# Reading mutations in a minibinder against methylenetetrahydrofolate reductase

Our target is a bacterial methylenetetrahydrofolate reductase.

Target sequence: MDAEPASRLARELKEGKFVIATEVTPPLGASTGKLTRDIESVMPYVTAINFTDSSSARPKMSSIACSCIAIKLGAEPVLQITARDTTRSGLQGDIVGLNGMGIYNVLCISGDSPIIGPTPVSSMNFPDIDSVQMLWILRRMRDEGIYLDGRRMKESPKLFLGAATSPFASDPELQAIKDTKKVNAGAQFFQTNLIFEPDRLDPWLEQLYKRNILDKVYIMIGIAPLKGYKVAEYLHRRVPGVRLPESILNRMQKAGEGAPEEGVQITLELIESIKKKQGVNGIHIMTLGWESVVKRIVNESGLHQT

Starting minibinder sequence: EIKYTKEDREILTYSPEEVKSMIRKLHEMGYNKEEILEILMMYFKSIGFPQEWTEEEVRKLINEVI

A model of the two together, with the target as the first chain:
């Protein structure tokens, strides 16, 4: 990509900086006070702030609304859009409108399988688009100035397109095939799920290299400061594609009431290992509700943000 | 009207691994081989993006998975 960077996030990555992004939990209701305080507390320490596009089981303030609030506060949002929950028409209209509001970073997330439901064969209930199709549509809007139906738009949106990836969800070669398709569709950066075993990234990164995409996409590794043993155990046992080594589980268990301090130390150790990985361009701190820890992680890791 | 390049068709067509993943998911939901084939062929035809999968190719993948 030789075009002028669409956003601060894109620019810092292009400049070769090791980027820090984080997330802020969308509120469960209409009040924005906590959301505002959380954004303001982390924005001095990170390049960009993600807002998740919610679980279908528990509605939250939309990622669109959170991103609009964030841009007004002077933060740089990363808009997460779940393909399962959007239509091709809605996607195109929302992205053009949000572009006019200064929102340029879009993370395209798959959601559930495109084949869903026990419906009769003749009345299958399919999502309208998947994440690869979403990337392809948006890249074409940005690069060619064309809506999906071929109509030319007067001014193309500026977009920095990303996708999620799960390096350990399947064998490294299969995952790299999926990731290559996303890059070819238009993904410019990846945010991984939570990684507690940095050494296991190497086979996956090698596969991306072999497929000639490692130098075409920026990679941010997901990490989570662990506040307690129960959170660590839950992530290890219940979250697909997330695995904690026994040493981390033991450290968290043995820490007892000191678990928050131990969780910070583990996170700092992971950052040191991750930032040395060839092909890795940053981290995404998944706070899991512990937004206050972001300042400490950034300051103590020696990763400076201005 | 949209015209798809060869490269667009390659990007938009599901990979064999993605099709196998769909097959496994449908099988876990209780569909048999013939139901899975019918569902996937209808889906590929109706999705509105090019899919370069023939019935024979999908049937072969079903037999590899199930």
């Amino acid at each position: 990509m030789d075009a002028e960077p669409a956003s601060r996030l894109a620019r810092e990555l292009k400049e070769g900086k090791f980027v820090i992004a984080t997330e802020v939990t969308p509120p469960l209701g209409a009040s924005t006070g906590k959301l505002t305080r959380d954004i303001e507390s982390v924005m001095p320490y990170v390049t960009a702030i993600n807002f998740t596009d919610s679980s279908s089981a528990r509605p939250k303030m939309s990622s669109i609304a959170c991103s609009c609030i964030a841009i007004k506060l002077g933060a740089e949002p990363v808009l997460q859009i779940t393909a399962r929950d959007t239509t091709r028409s809605g996607l195109q209209g929302d992205i053009v409108g949000l572009n006019g509001m200064g929102i340029y970073n879009v993370l395209c997330i798959s959601g559930d399988s495109p084949i869903i439901g026990p419906t009769p064969v003749s009345s299958m209930n399919f999502p309208d688009i998947d994440s690869v199709q979403m990337l392809w549509i948006l890249r074409r809007m940005r690069d060619e100035g064309i809506y999906l139906d071929g109509r030319r738009m007067k001014e193309s949106p500026k977009l920095f397109l990303g996708a999620a990836t799960s390096p350990f969800a399947s064998d490294p070669e299969l995952q790299a095939i999926k990731d290559t398709k996303k890059v070819n569709a238009g993904a410019q950066f990846f945010q991984t799920n939570l990684i507690f075993e940095p050494d296991r990234l190497d086979p996956w990164l090698e596969q991306l290299y072999k497929r000639n995409i490692l130098d075409k996409v920026y990679i941010m590794i997901g990490i989570a400061p662990l506040k307690g043993y129960k959170v660590a155990e839950y992530l290890h046992r219940r979250v697909p594609g997330v695995r904690l080594p026994e040493s981390i589980l033991n450290r968290m268990q043995k820490a007892g009431e000191g678990a928050p301090e131990e969780g910070v130390q583990i996170t700092l150790e992971l950052i040191e290992s991750i930032k040395k990985k060839q092909g890795v361009n940053g981290i995404h701190i998944m706070t899991l509700g512990w937004e206050s820890v972001v300042k400490r992680i950034v300051n103590e890791s020696g990763l400076h943000q201005t | 009207e949209i015209k798809y390049t060869k490269e667009d068709r390659e990007i938009l067509t599901y990979s064999p691994e993605e099709v196998k993943s769909m097959i496994r998911k449908l099988h876990e939901m209780g569909y048999n081989k013939e139901e899975i084939l019918e569902i996937l062929m209808m889906y590929f035809k109706s999705i509105g993006f090019p899919q370069e999968w023939t019935e024979e190719e999908v049937r072969k993948l079903i037999n590899e998975v199930i």

Every structure and every effect on binding we discuss is a computed prediction, with nothing measured.

## S21K

We begin with S21K, in the binder's second helix, and predicted binding stays about the same. Neither serine nor lysine makes a lasting contact here, though the pose shifts. Among other changes, binder Asp8 gains a salt bridge to target Arg140, while binder Tyr14 loses its hydrogen bond to target Asp130 and binder Glu18 its salt bridge to target Lys181. The gains and losses may cancel. We keep the starting design.

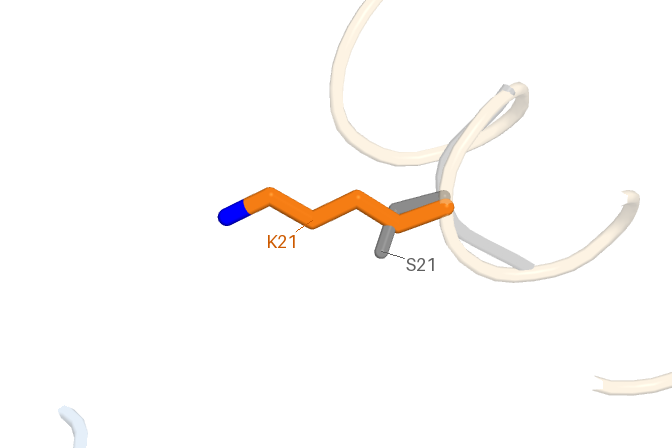
S21K with the old binder laid onto the new pose, the old side chain gray and the new one orange; target residues, blue in close-ups, are too distant to be drawn here. Here and below, any dashes link polar atoms that lie close in one sampled model; the discussion ignores those that don't recur across predictions.

## Y31F and I47A

With Y31F and I47A together, we expect a weaker binder. In the starting design, loop residue Tyr31 hydrogen-bonds to the target backbone at Pro118 and Thr119, and Ile47, in the third helix, bonds through its backbone to target Arg88. Phenylalanine lacks tyrosine's hydroxyl, and alanine gives up most of isoleucine's bulk. Either could matter, but this design cannot be placed reliably on the target, and we cannot separate the mutations.

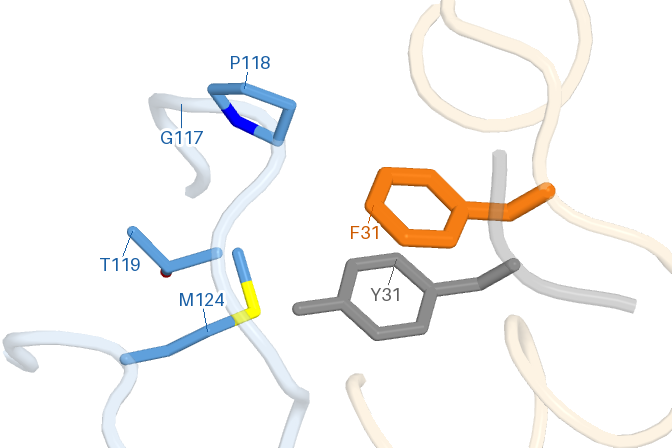
Y31F with target Gly117, Pro118, Thr119 and Met124.

## I2Y

I2Y, in the binder's opening loop, is expected to make neither a stronger nor a weaker binder. Isoleucine rests against target Leu148, whereas tyrosine lies against target Trp136 and Arg140. Farther away, contacts with target Gly117 and Met124 drop out. The ring seems to exchange one surface for another with no net benefit.

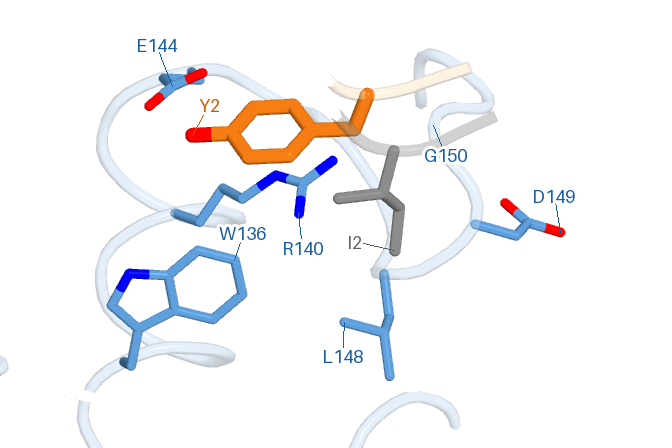
I2Y with target Trp136, Arg140 and Leu148 among the residues drawn.

## D8V and Y14E

Now take D8V with Y14E, which is expected to give a weaker binder. Asp8, in the binder's first helix, originally touches and hydrogen-bonds to target Trp136 and pairs with target Arg139. Valine's side chain can make neither polar interaction. Binder Tyr14, in the following loop, hydrogen-bonds to target Asp130, which a glutamate might repel. Both explanations are plausible, but we have no dependable pose to check them against.

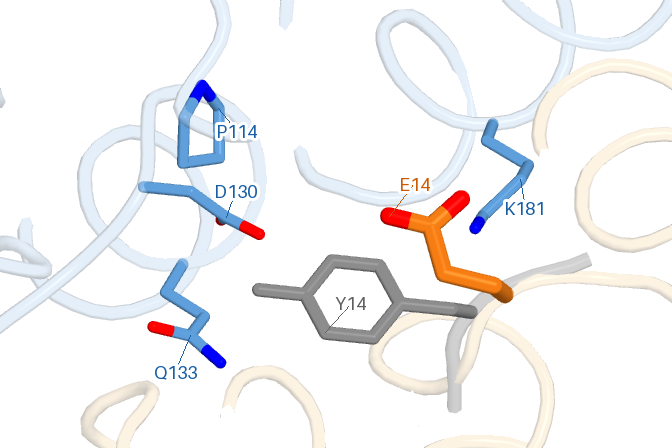
Y14E with target Pro114, Asp130, Gln133 and Lys181.

## E18K and S46K

The design carrying E18K and S46K is also expected to be a weaker binder. Glu18, in the binder's second helix, forms a salt bridge with target Lys181, while Ser46, in the third, only grazes target Phe126. Reversing the charge opposite Lys181 could turn attraction into repulsion. That remains an inference, since the mutations come together and the new pose is uncertain.

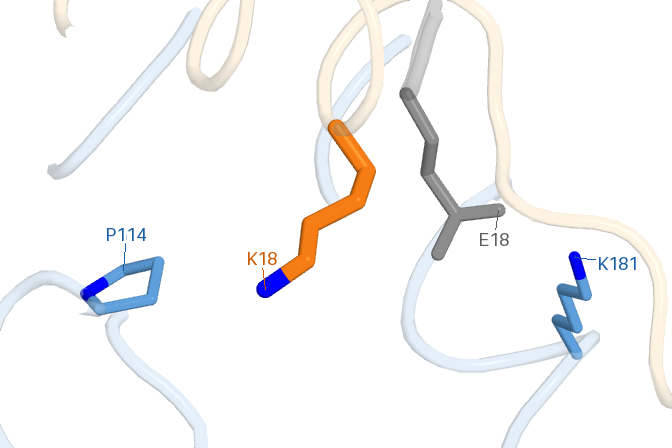
E18K with target Pro114 and Lys181.

## D8P

What about D8P on its own? We expect a weaker binder. Proline cannot reproduce aspartate's hydrogen bond to target Trp136 or its salt bridge to target Arg139, and it may distort the binder's first helix. No reliable pose emerges, but both designs that remove Asp8 fare worse, which fits a need for its polar interactions.

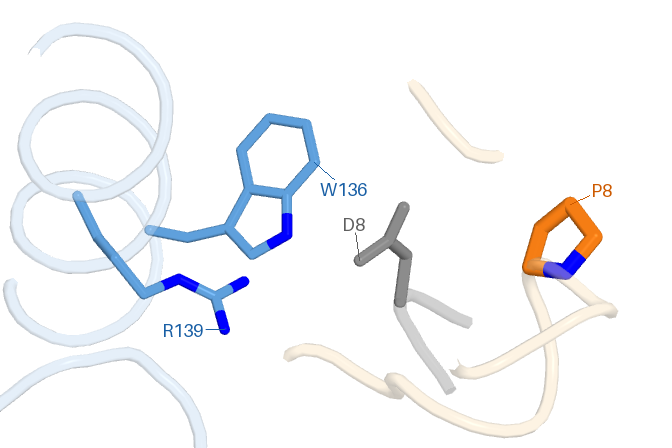
D8P laid onto the earlier design's pose, with target Trp136 and Arg139.

## I2V

I2V leaves expected binding essentially unchanged. The shorter side chain in the binder's opening loop touches target Asp149 instead of Leu148, and the other contacts hold. Taken with the tyrosine result, this suggests a tolerant position.

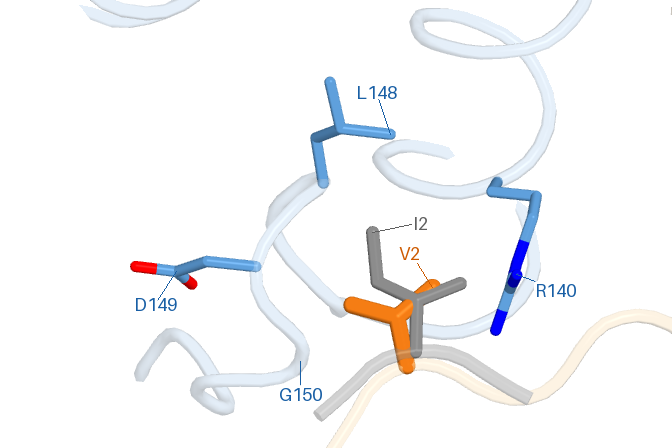
I2V with target Arg140, Leu148, Asp149 and Gly150.

## L12K and E18V

Combine L12K with E18V, and a weaker binder is expected. Leu12, in the binder's first helix, sits against target Gln133 and Trp136, where lysine would bring a charge into a spot that a hydrocarbon fills. Valine at binder position 18 cannot keep the salt bridge to target Lys181. The pose is unreliable, and either loss could be responsible. The starting sequence is still the best design so far.

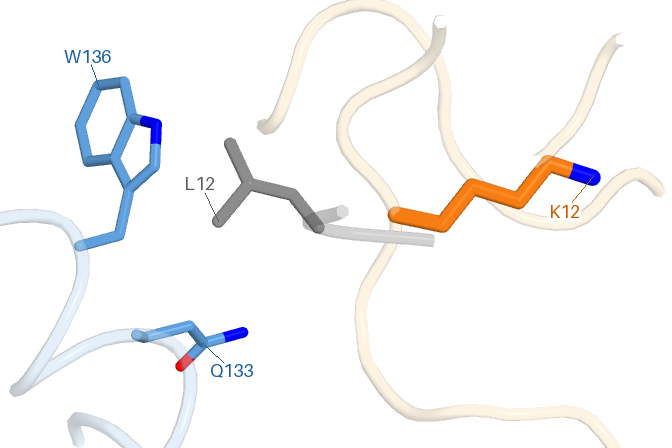
L12K laid onto the earlier design's pose, with target Gln133 and Trp136.

## K25Q and F49M

The design with K25Q and F49M is expected to be a much stronger binder. In the binder's second helix, Lys25 only brushes target Ser113 and Ile115, whereas the neutral glutamine settles against Ser113. Binder Phe49, in a loop, contacts target Arg88, Ile129, Gln133, Trp136, Ile137 and Leu148, yet its replacement just skims Gln133.

Elsewhere, binder Leu12 gains target Val132, binder Leu26 gains target Pro114, and binder Met29 moves from target Gly117 to Ile115. Binder Ile47 loses its backbone bond to target Arg88. Perhaps swapping a rigid ring for a flexible chain lets the helices seat better, but the contacts do not fully explain so large a gain, and neither mutation can claim it alone. We carry both forward.

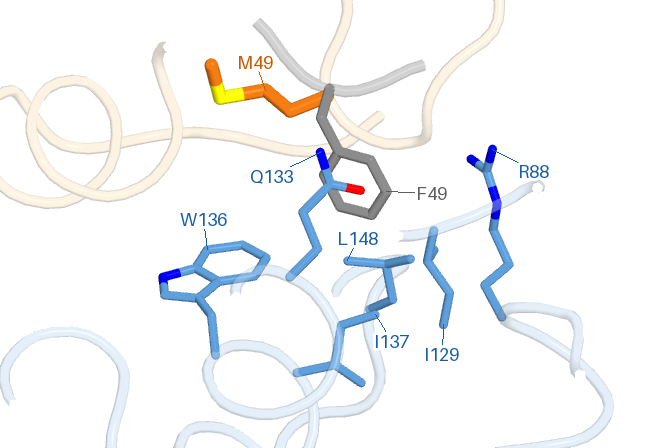
F49M with target Arg88, Ile129, Gln133, Trp136, Ile137 and Leu148.

## I2V on the K25Q and F49M background

Here I2V returns, and the design is expected to bind about as well as the best design so far. This time valine touches target Leu148, just as isoleucine does, while binder Leu26 slips away from target Pro114. Isoleucine's extra carbon again seems to matter little, and Ile2 stays.

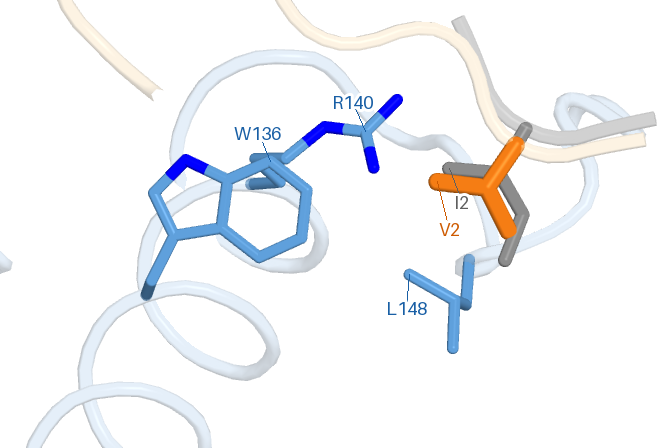
I2V with target Trp136, Arg140 and Leu148.

## I11F and I39M

Pairing I11F with I39M brings no appreciable change in predicted binding. In the binder's first helix, phenylalanine keeps isoleucine's contacts with target Asn184 and Ala185 and adds Trp136 and Lys181. In the third helix, methionine keeps target Val121 and Met124 but trades Phe126 for Ile115.

Against that, contacts with target Val132 and Ser113 disappear, as does a backbone hydrogen bond from binder Gly48 to target Gln133. Notice that reaching more surface locally need not improve the whole interface. Neither mutation is kept.

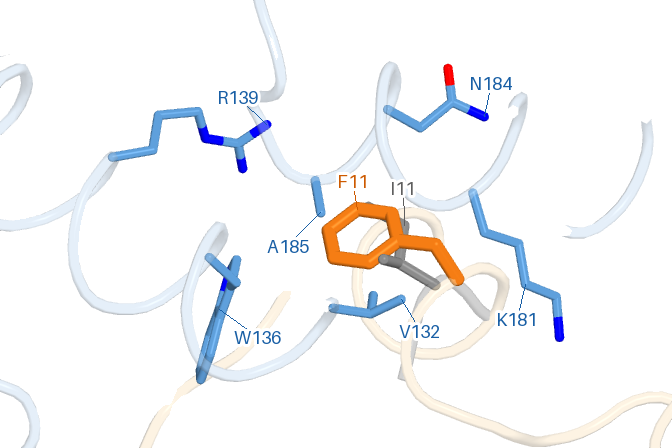
I11F with target Val132, Trp136, Arg139, Lys181, Asn184 and Ala185.

## L12I

L12I is expected to make a much weaker binder. Binder Leu12 nestles against target Val132, Gln133 and Trp136, and with isoleucine there is no trustworthy pose. These side chains have the same atoms, but isoleucine branches closer to the backbone, which changes its shape and suits a helix less well. Because this mutation stands alone, we can infer that the position needs more than hydrophobicity.

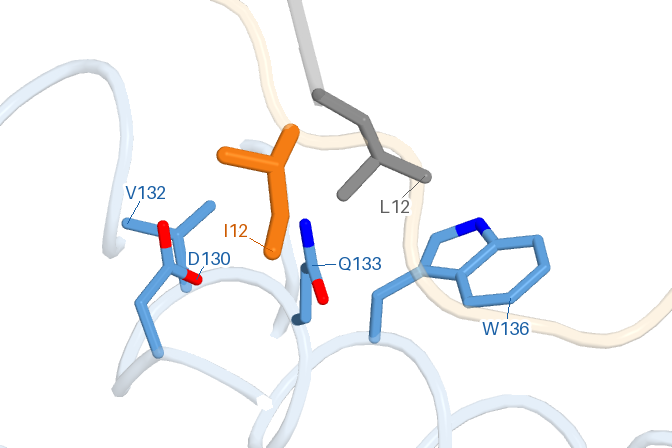
L12I laid onto the earlier design's pose, with target Asp130, Val132, Gln133 and Trp136.

## E17P

From E17P we expect a stronger binder. Glutamate, near the start of the binder's second helix, makes only glancing contact with target Leu174, while proline lies against target Ile177. Binder Met29 also regains target Gly117, and binder Leu26 loses target Pro114.

A nonpolar ring plausibly suits these hydrophobic neighbors better than a carboxylate does, and proline is often comfortable in a helix's first turn. Compare D8P, where the same residue displaces a side chain with specific polar partners. E17P joins the best design so far.

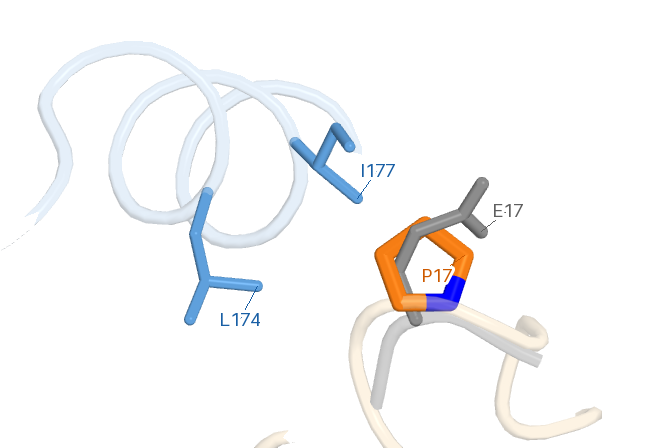
E17P with target Leu174 and Ile177.

## Y31R and Y43R

Making Y31R and Y43R together is expected to yield a weaker binder. Binder Tyr31 lies against target Ile115, Thr119 and Met124 and hydrogen-bonds to the Thr119 backbone; arginine merely brushes target Val121. Tyr43, in the binder's third helix, covers target Pro114, Phe126 and Pro127; arginine there finds no lasting partner. Other binder contacts with target Ile115, Gly117 and Val121 go too. This largely nonpolar stretch appears to prefer aromatic rings to flexible, charged chains, though we cannot apportion the loss.

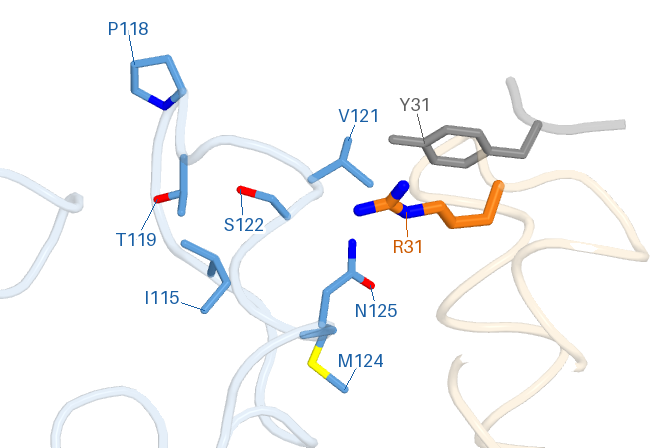
Y31R with target residues including Ile115, Thr119, Val121 and Met124.

## Q51N

The Q51N design is expected to be a stronger binder. Neither residue at this binder loop position holds a contact with the target, so the effect is probably indirect. Nearby, binder Ser46 gains a hydrogen bond to the backbone of target Pro127, and the backbone of binder Ile47 gains bonds to target Arg88 and Gln133. In exchange, binder Gly48 loses its backbone bond to target Asp128, and binder Met29 leaves target Gly117. The shorter amide may favor a loop shape that presents the end of the third helix better. We keep it.

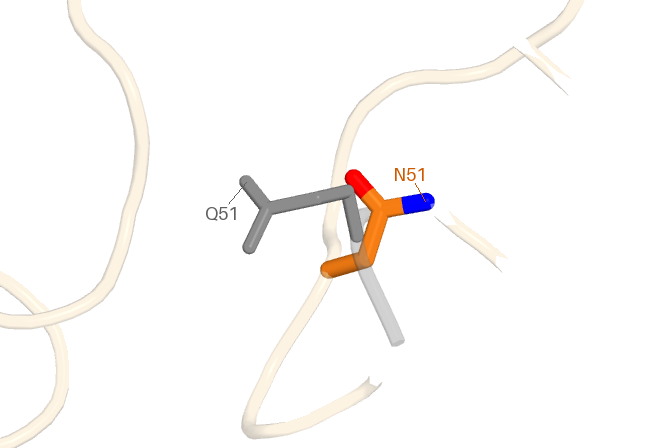
Q51N, with no target residue near enough to be drawn.

## I39R

With I39R, the expectation is a weaker binder. Isoleucine, in the binder's third helix, meets target Val121, Met124 and Phe126. Arginine keeps only Val121 of these, and hydrogen-bonds to the target backbone at Ile115, Gly117 and Thr119. Meanwhile binder Gln25, Leu26 and Met29 pick up target Ile116, as the second helix loses contacts with target Pro114 and Ile115. The new hydrogen bonds apparently fail to repay the disturbed packing and the likely cost of burying a charge.

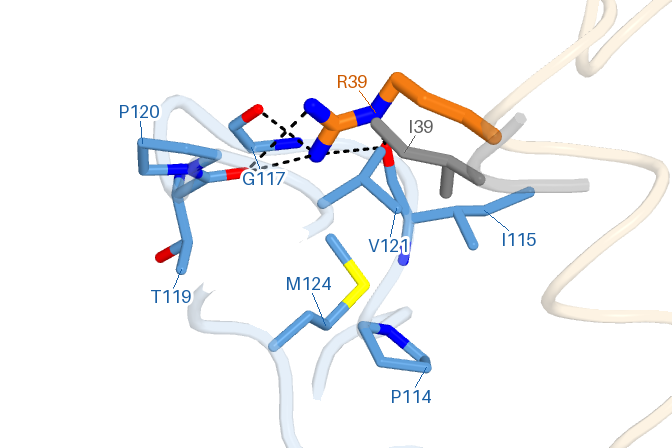
I39R with target residues including Ile115, Gly117, Thr119, Val121 and Met124.

## What this target wants from a binder

The best design overall carries E17P, K25Q, F49M and Q51N, and is expected to be a much stronger binder than the one we started with.

Its sequence: EIKYTKEDREILTYSPPEVKSMIRQLHEMGYNKEEILEILMMYFKSIGMPNEWTEEEVRKLINEVI

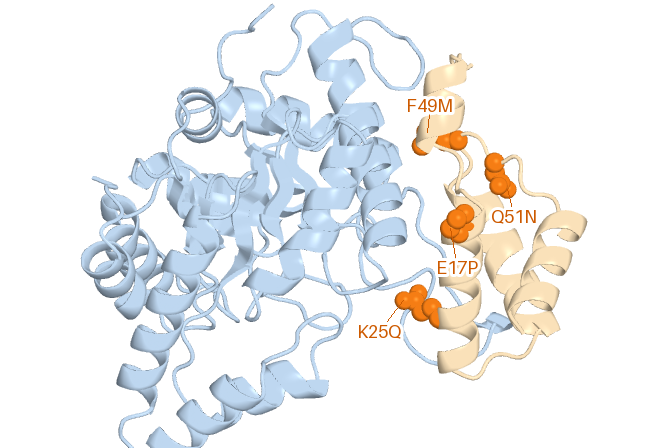
The whole final complex, with the target pale blue, the binder pale orange and the side chains changed by E17P, K25Q, F49M and Q51N as orange spheres.

In this confidently modelled interface, the binder's first helix meets the target helix bearing Val132, Gln133 and Trp136. Here the predictions favor leucine at binder position 12 and aspartate at 8, whose hydrogen bond to Trp136 persists although its salt bridge does not. Nearby, they support keeping binder Tyr14 opposite target Asp130 and binder Glu18 opposite target Lys181, though that evidence comes from paired mutations.

Along the target stretch from Pro114 to Pro127, the predictions favor hydrophobic and aromatic side chains: tyrosines at binder positions 31 and 43, also changed only in pairs, and a nonpolar residue at 39, supported by binder Met22, Leu26 and Met29. They also favor binder Gln25 together with Met49, which in the final model touches target Gln133, Trp136 and Leu148. Binder Pro17 and Asn51 are preferred too, perhaps for shaping the backbone, since neither is among the final contacts.

Binder positions 2 and 21 look tolerant, and 11 may accept a larger ring. What the predictions disfavor is putting charge into the nonpolar patches, setting like charges face to face, replacing binder Asp8 with a nonpolar residue, and altering the shape of binder Leu12, even by moving a single branch.